Interviewer: What is the target, and where does the binder sit?

Designer: It is bL17, a protein of the bacterial large ribosomal subunit. A nanobody covers a partly hydrophobic sheet bordered by charged residues and helices. Structures and outcomes here are all computed, and none rests on a binding measurement.

Interviewer: Each chain is numbered sequentially, without antibody numbering. The target is: MYHYKLGRRKDHREAMLRNLVTSLLKEGKIITTEARGKSAKAVAEKLITLAKNDTLHNRRQALAYLYEENVVRKLFKEIGPKYADRPGGYTRIVKIGPRRGDGAMMVLVELL

The starting nanobody is: QVQLVESGGGLVQPGGSLRLSCAASGIDFDISVAGWYRQAPGKQRELVARSITGQTPEYADSVKGRFTISRDNDKSTVYLQMNSLKPEDTAVYYCNILAPPLGEDGSRSSWGQGTQVTVSS

What about mutating binder Gln55 to Thr and Leu98 to Pro?

Designer: Gln55 rests on target Val94, and Leu98 on target Lys29, Ile30 and Ile31. The modelled interaction gets much weaker. The pose shifts, Thr55 finds no steady partner, and Pro98 loses Ile30. Both replacements may be too short.

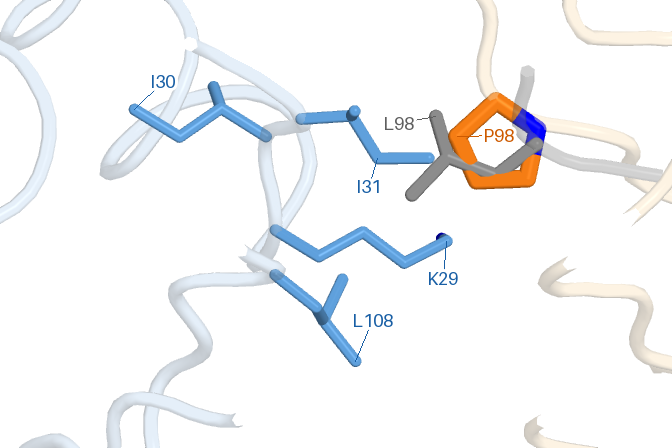
Binder Leu98 to Pro near target Lys29, Ile30 and Ile31, with the old side chain gray, the new orange and the target blue. These views use one predicted model apiece and draw its polar contacts as dashes; the discussion ignores those that don't recur across predictions.

Interviewer: And binder Gln55 to Arg, Asn96 to Tyr and Ser109 to Leu?

Designer: Gln55 meets target Val94, Asn96 grazes target Lys29, and Ser109 has no steady partner. This variant comes out ahead in the prediction and becomes the reference. Arg55 keeps Val94 and hydrogen-bonds to the target's Lys95 backbone. Tyr96 and Leu109 lie against Lys29, with Leu109 also reaching target Glu27. Charged side chains have nonpolar stems, and covering them plausibly helps.

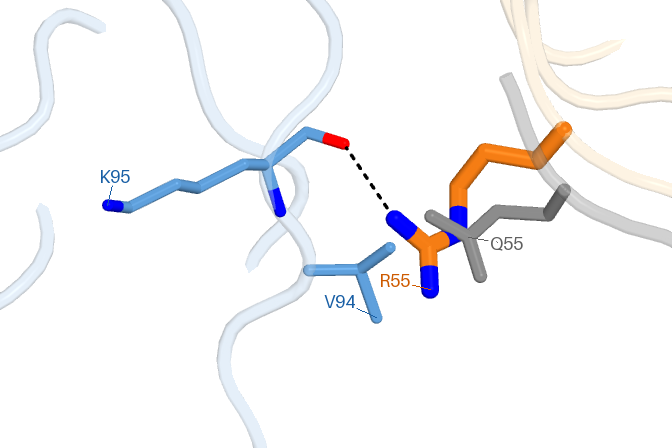
Binder Gln55 to Arg beside target Val94 and Lys95.

Interviewer: Binder Thr53 to Asp, with Asp105 to Asn?

Designer: Thr53 brushes target Ile96, and Asp105 brushes target Arg36 and Arg99. The calculation disfavors the pair. Those contacts stay faint, but removing negative charge near arginines, or adding it near isoleucine, could be costly.

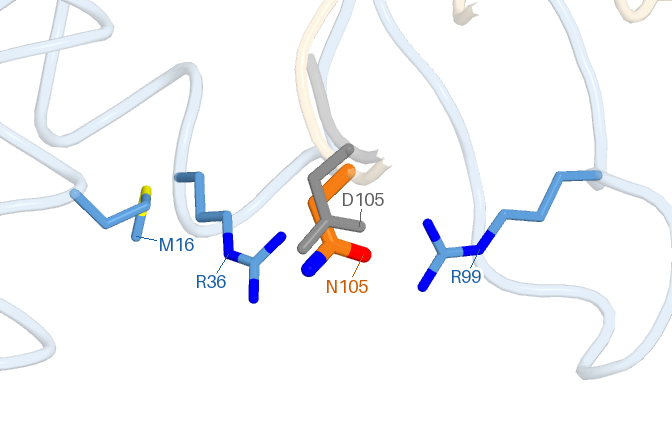
Binder Asp105 to Asn near target Arg36 and Arg99.

Interviewer: Binder Gly54 to Val, Arg55 to Ser and Ser107 to Asp?

Designer: Gly54 has no steady contact, Arg55 holds target Val94 and Lys95, and Ser107 hydrogen-bonds to the target's Ile31 backbone. The variant scores far below the reference. Val54 and Ser55 engage nothing, Asp107 bonds to target Ile30 instead, and binder Leu109 loses its contacts, suggesting that this edge is displaced.

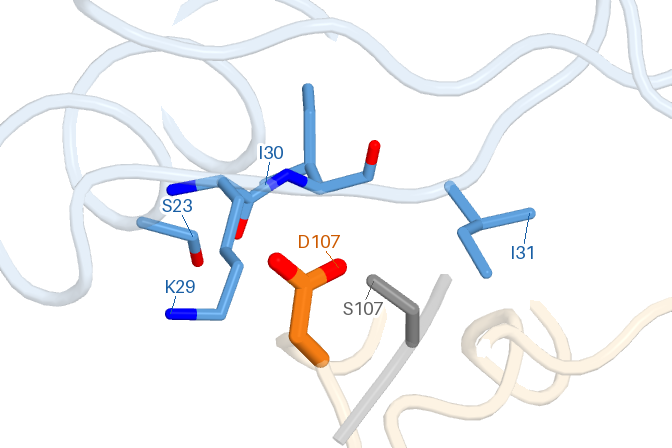
Binder Ser107 to Asp near target Ile30 and Ile31.

Interviewer: Binder Pro101 to Leu, Gly103 to Tyr and Glu104 to Asp?

Designer: None of these CDR3 residues touches the target steadily. The modelled interaction gets stronger, and the mutations are kept. Only Asp104 gains a partner, target Met16, but neighboring Asp105 now forms a salt bridge with target Arg36. The reshaped loop may present that charge better.

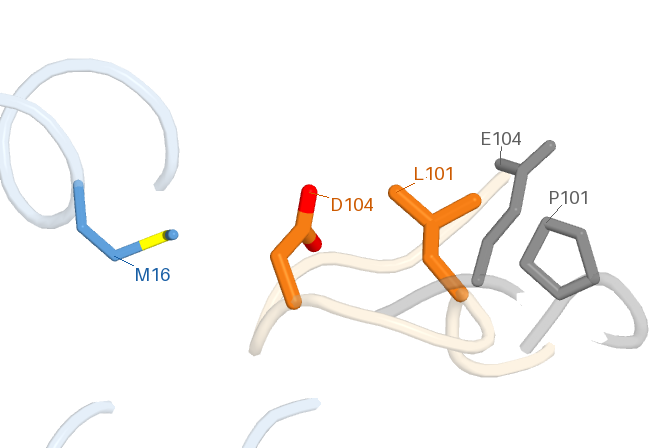
Binder Glu104 to Asp and Pro101 to Leu with target Met16, the old binder overlaid on the new pose.

Interviewer: Binder Leu98 to Phe, with Ser107 to Thr?

Designer: Leu98 covers target Lys29 through Ile31, and Ser107 bonds to that strand. This comes out far behind in the prediction. Both positions keep their contacts, and Phe98 adds target Leu108, but binder Tyr96 loses Lys29 and Asp105 loses target Arg36. Extra bulk may unsettle the loop.

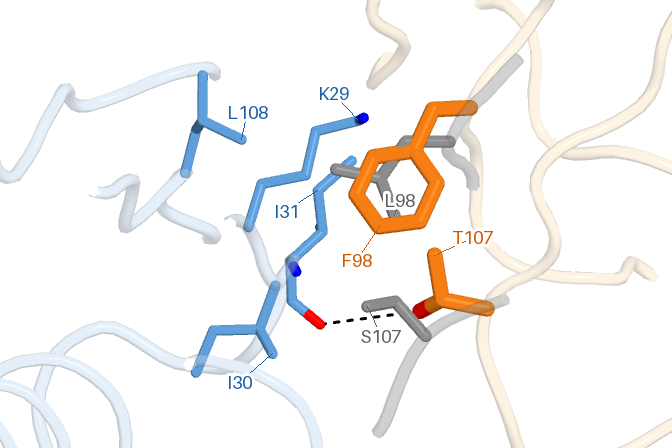
Binder Leu98 to Phe and Ser107 to Thr near target Lys29, Ile30, Ile31 and Leu108.

Interviewer: Binder Arg55 to Ile and Ala99 to Trp?

Designer: Arg55 lies on target Val94, while Ala99 skims target Ile31. The variant scores below the reference. Ile55 only grazes Val94, Trp99 adds no real packing, and a salt bridge between binder Asp30 and target Arg100 disappears. Added hydrophobicity seems of little use without fit.

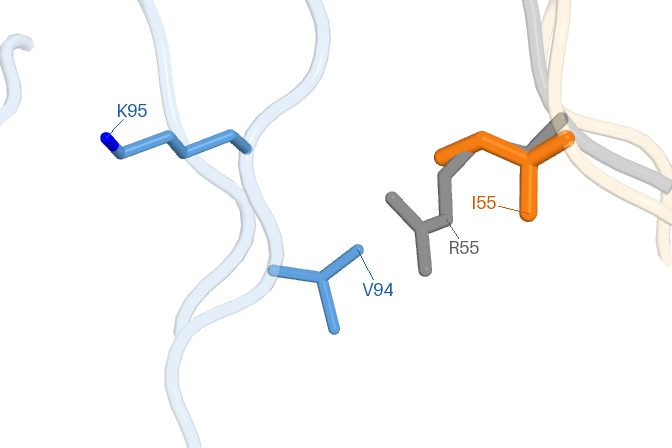
Binder Arg55 to Ile beside target Val94 and Lys95.

Interviewer: Binder Tyr96 to Ile, Asp105 to His and Ser107 to Leu?

Designer: Their target partners are Lys29 for Tyr96, Thr32, Arg36 and Arg99 for Asp105, and Ile31 for Ser107. The calculation strongly disfavors the combination. No reliable pose emerges, perhaps because several CDR3 anchors change at once.

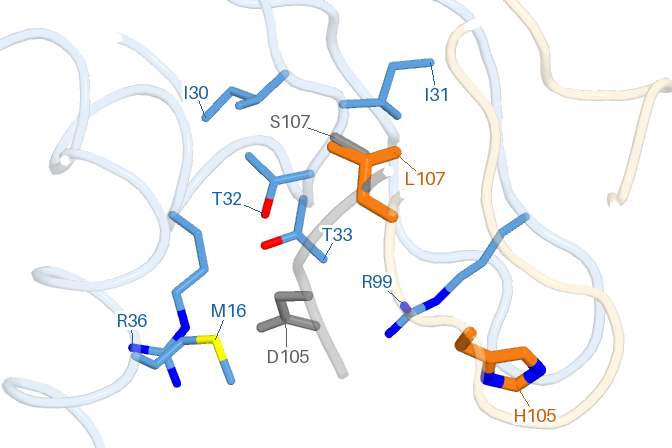
Binder Asp105 to His and Ser107 to Leu, overlaid on the earlier pose near target Ile31, Arg36 and Arg99.

Interviewer: Binder Arg55 to Asn, Tyr96 to Phe and Ala99 to Asp?

Designer: They touch target Val94, Lys29 and, faintly, Ile31, respectively. The variant scores far below the reference. Its placement is too uncertain for contacts to explain why.

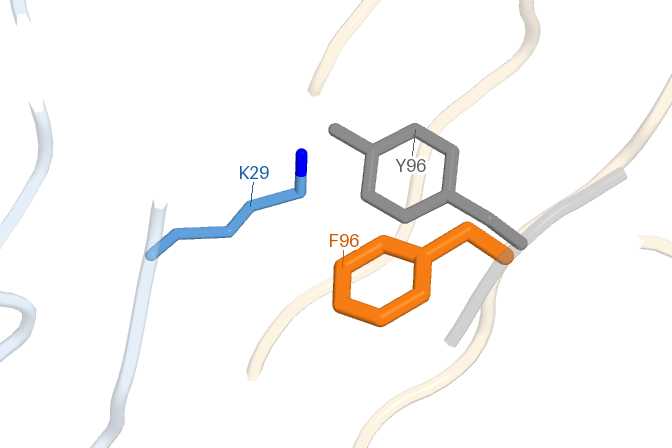
Binder Tyr96 to Phe, overlaid on the earlier pose beside target Lys29.

Interviewer: Binder Pro100 to Ala and Leu102 to Pro?

Designer: Pro100 sits against target Ile31 and Met106, and Leu102 has no steady partner. The calculation favors this variant, making it the reference. Ala100 touches more lightly and Pro102 stays unengaged, but in CDR1, Asp30 gains packing on target Arg100 and binder Ile31 on target Arg99. Moving the proline may let the loops settle better.

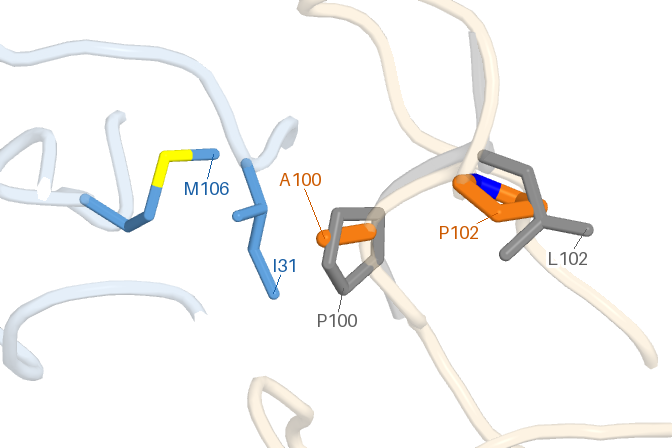
Binder Pro100 to Ala and Leu102 to Pro near target Ile31 and Met106.

Interviewer: Binder Asp30 to Gln, Thr53 to Arg and Asp105 to Leu?

Designer: Asp30 pairs with target Arg100, Thr53 rests on target Ile96, and Asp105 pairs with target Arg36 and Arg99. The modelled interaction gets much weaker. Gln30 and Arg53 make only glancing contacts, and Leu105 none that lasts. Binder Asp104 takes over Arg36 and Arg99, apparently without making up the loss.

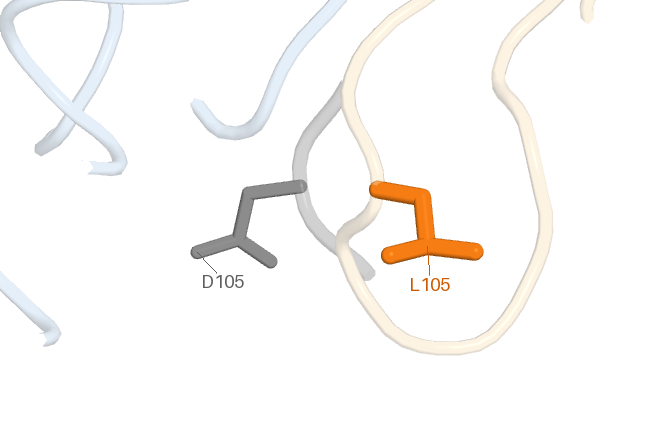
Binder Asp105 to Leu, the old binder overlaid on the new pose, with no target residue close enough to draw.

Interviewer: Binder Ile31 to Leu, Ser32 to Asp and Arg55 to Gln?

Designer: Binder Ile31 nestles among target Ile31, Ile96, Arg99 and Met106. Ser32 brushes target Ile31, and Arg55 meets Val94. The variant falls far behind in the prediction. Leu31 retains only Arg99, Asp32 has no partner, and binder Asp30 loses target Arg100. Gln55 keeps Val94, so I suspect the CDR1 mutations.

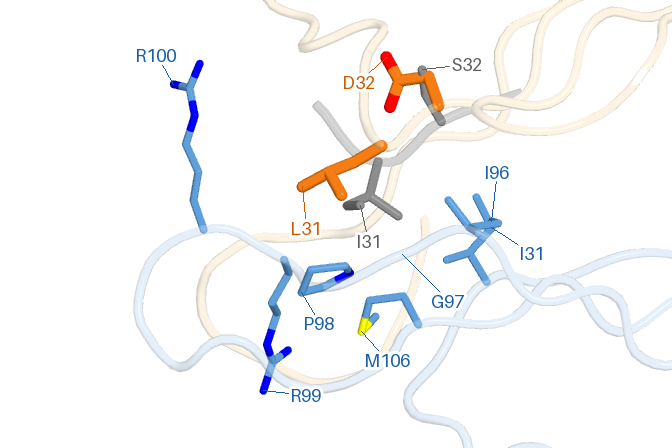
Binder Ile31 to Leu and Ser32 to Asp near target Ile31, Ile96, Arg99 and Met106.

Interviewer: Binder Val33 to His and Ala100 to Lys?

Designer: Val33 contacts target Leu108, and Ala100 skims target Ile31 and Met106. The pair is heavily disfavored by the calculation. His33 keeps Leu108 and adds target Lys29, but Lys100 lands near target Arg99, where repulsion is likely. Binder Asp28 also loses its salt bridge to target Arg100.

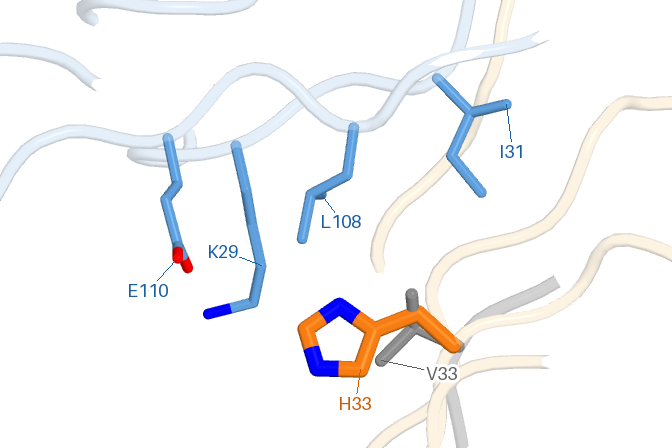
Binder Val33 to His near target Lys29 and Leu108.

Interviewer: Binder Arg50 to Tyr, Ser107 to Arg and Leu109 to Ile?

Designer: Arg50 pairs with target Glu110 beside like-charged Arg92. Ser107 bonds to target Ile31, and Leu109 covers target Glu27 and Lys29. This scores far below the reference. Tyr50 hydrogen-bonds to Arg92 and Glu110, but Arg107 trades the backbone bond for target Leu20, Ser23 and Ile30, and Ile109 loses Lys29. The new contacts seem poor substitutes.

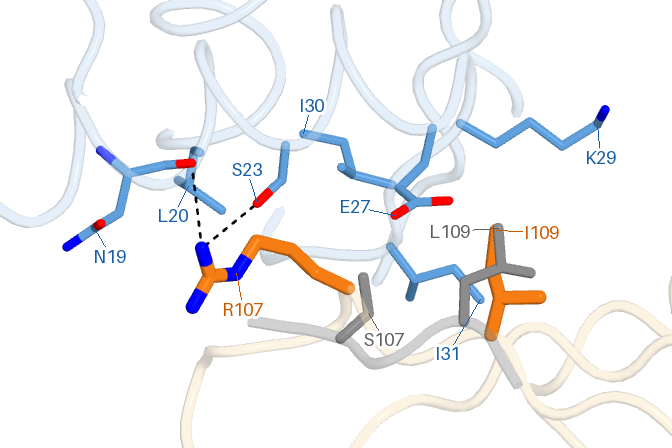
Binder Ser107 to Arg and Leu109 to Ile near target Ser23, Glu27, Lys29 and Ile31.

Interviewer: Binder Asp105 to Arg and Gly106 to Glu?

Designer: Asp105 engages target Thr32, Thr33, Arg36 and Arg99, while Gly106 grazes target Met16, Leu20 and Ile31. The modelled interaction gets weaker. Arg105 touches only Met16, and Glu106 target Asn19. Reversing the charge probably hurts by removing the salt bridges.

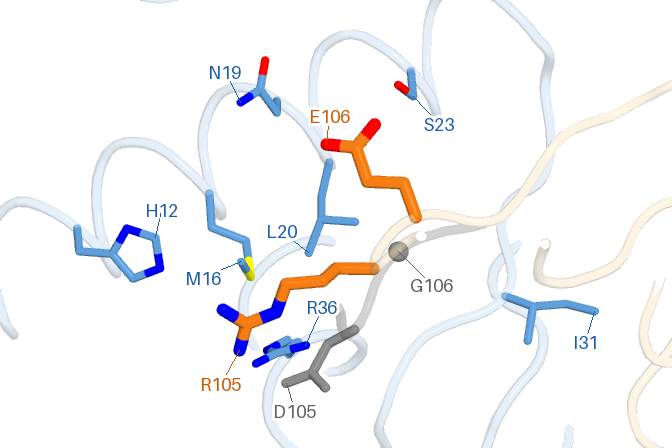
Binder Asp105 to Arg and Gly106 to Glu near target Met16, Asn19 and Arg36.

Interviewer: Binder Asp28 to Glu, Ser32 to Met and Val33 to Tyr?

Designer: Their target partners are Arg100, Ile31 (lightly) and Leu108, respectively. The variant comes out far behind in the prediction. Glu28 keeps the salt bridge and Tyr33 adds target Lys29, while Met32 takes over target Ile96, Arg99 and Met106 from binder Ile31. The larger residues may displace a better fit.

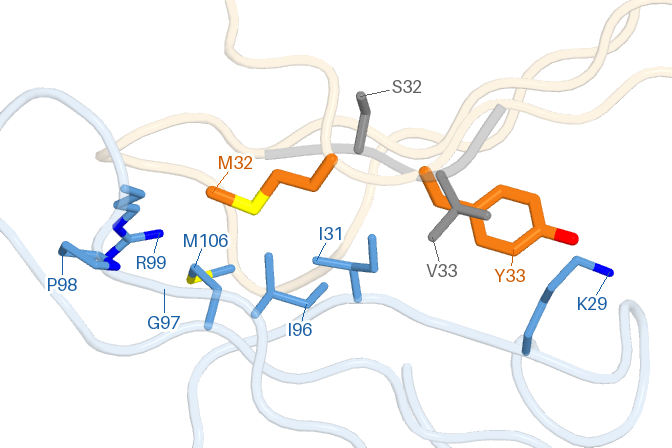
Binder Ser32 to Met and Val33 to Tyr near target Lys29, Ile96, Arg99 and Met106.

Interviewer: Binder Asp30 to Phe, Asp105 to Glu and Ser107 to Thr?

Designer: Asp30 pairs with target Arg100, Asp105 with target Arg36 and Arg99, and Ser107 bonds to target Ile31. The calculation strongly disfavors this set. Thr107 keeps its bond, but Phe30 only packs against Arg100, and Glu105 merely brushes target Met16, leaving Arg36 to binder Asp104. Side-chain length may matter alongside charge.

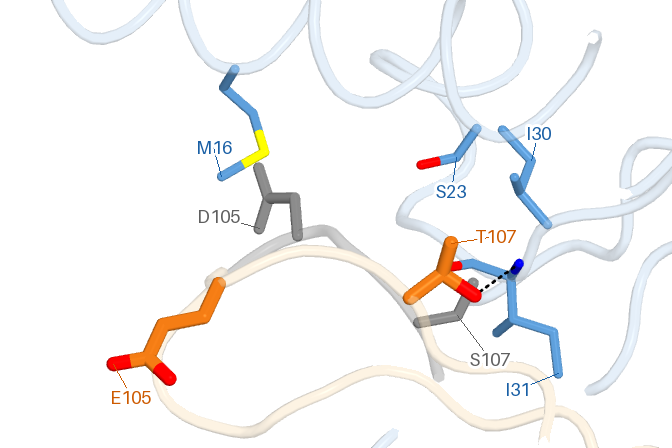
Binder Asp105 to Glu and Ser107 to Thr near target Met16, Ile30 and Ile31, the old binder overlaid on the new pose.

Interviewer: Which design is best overall?

Designer: The one carrying Arg55, Tyr96, Ala100, Leu101, Pro102, Tyr103, Asp104 and Leu109. It scores far above the start, with a confidently predicted interface. Its sequence is: QVQLVESGGGLVQPGGSLRLSCAASGIDFDISVAGWYRQAPGKQRELVARSITGRTPEYADSVKGRFTISRDNDKSTVYLQMNSLKPEDTAVYYCYILAALPYDDGSRLSWGQGTQVTVSS

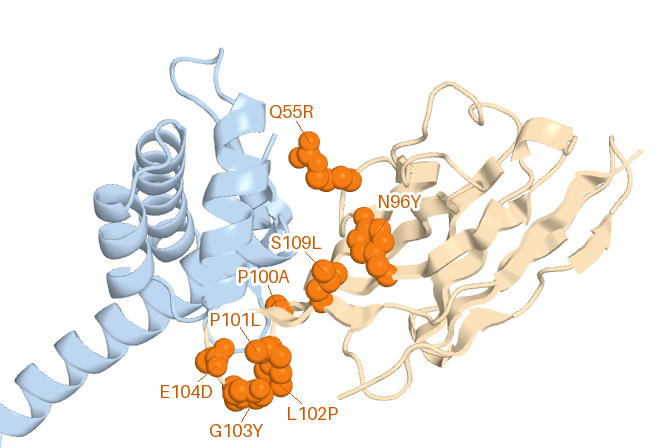
The final complex, target pale blue and binder pale orange, with mutated side chains as orange spheres.

Interviewer: What does this target want from a binder?

Designer: Mutations came in groups, so individual roles are inferred. The predictions favor binder aspartates at 28 and 30 for target Arg100, and at 105 for target Arg36 and Arg99. They favor snug hydrophobic packing on the sheet from binder Ile31, Val33 and Leu98, with Tyr96 and Leu109 covering target Lys29. Binder Arg55 reaches target Val94, Arg50 pairs with target Glu110, and small Ser107 bonds to the target's Ile31 backbone. They disfavor variants that replace those aspartates, bring positive charge toward the target's arginines, or enlarge binder positions 32, 33, 98 or 107.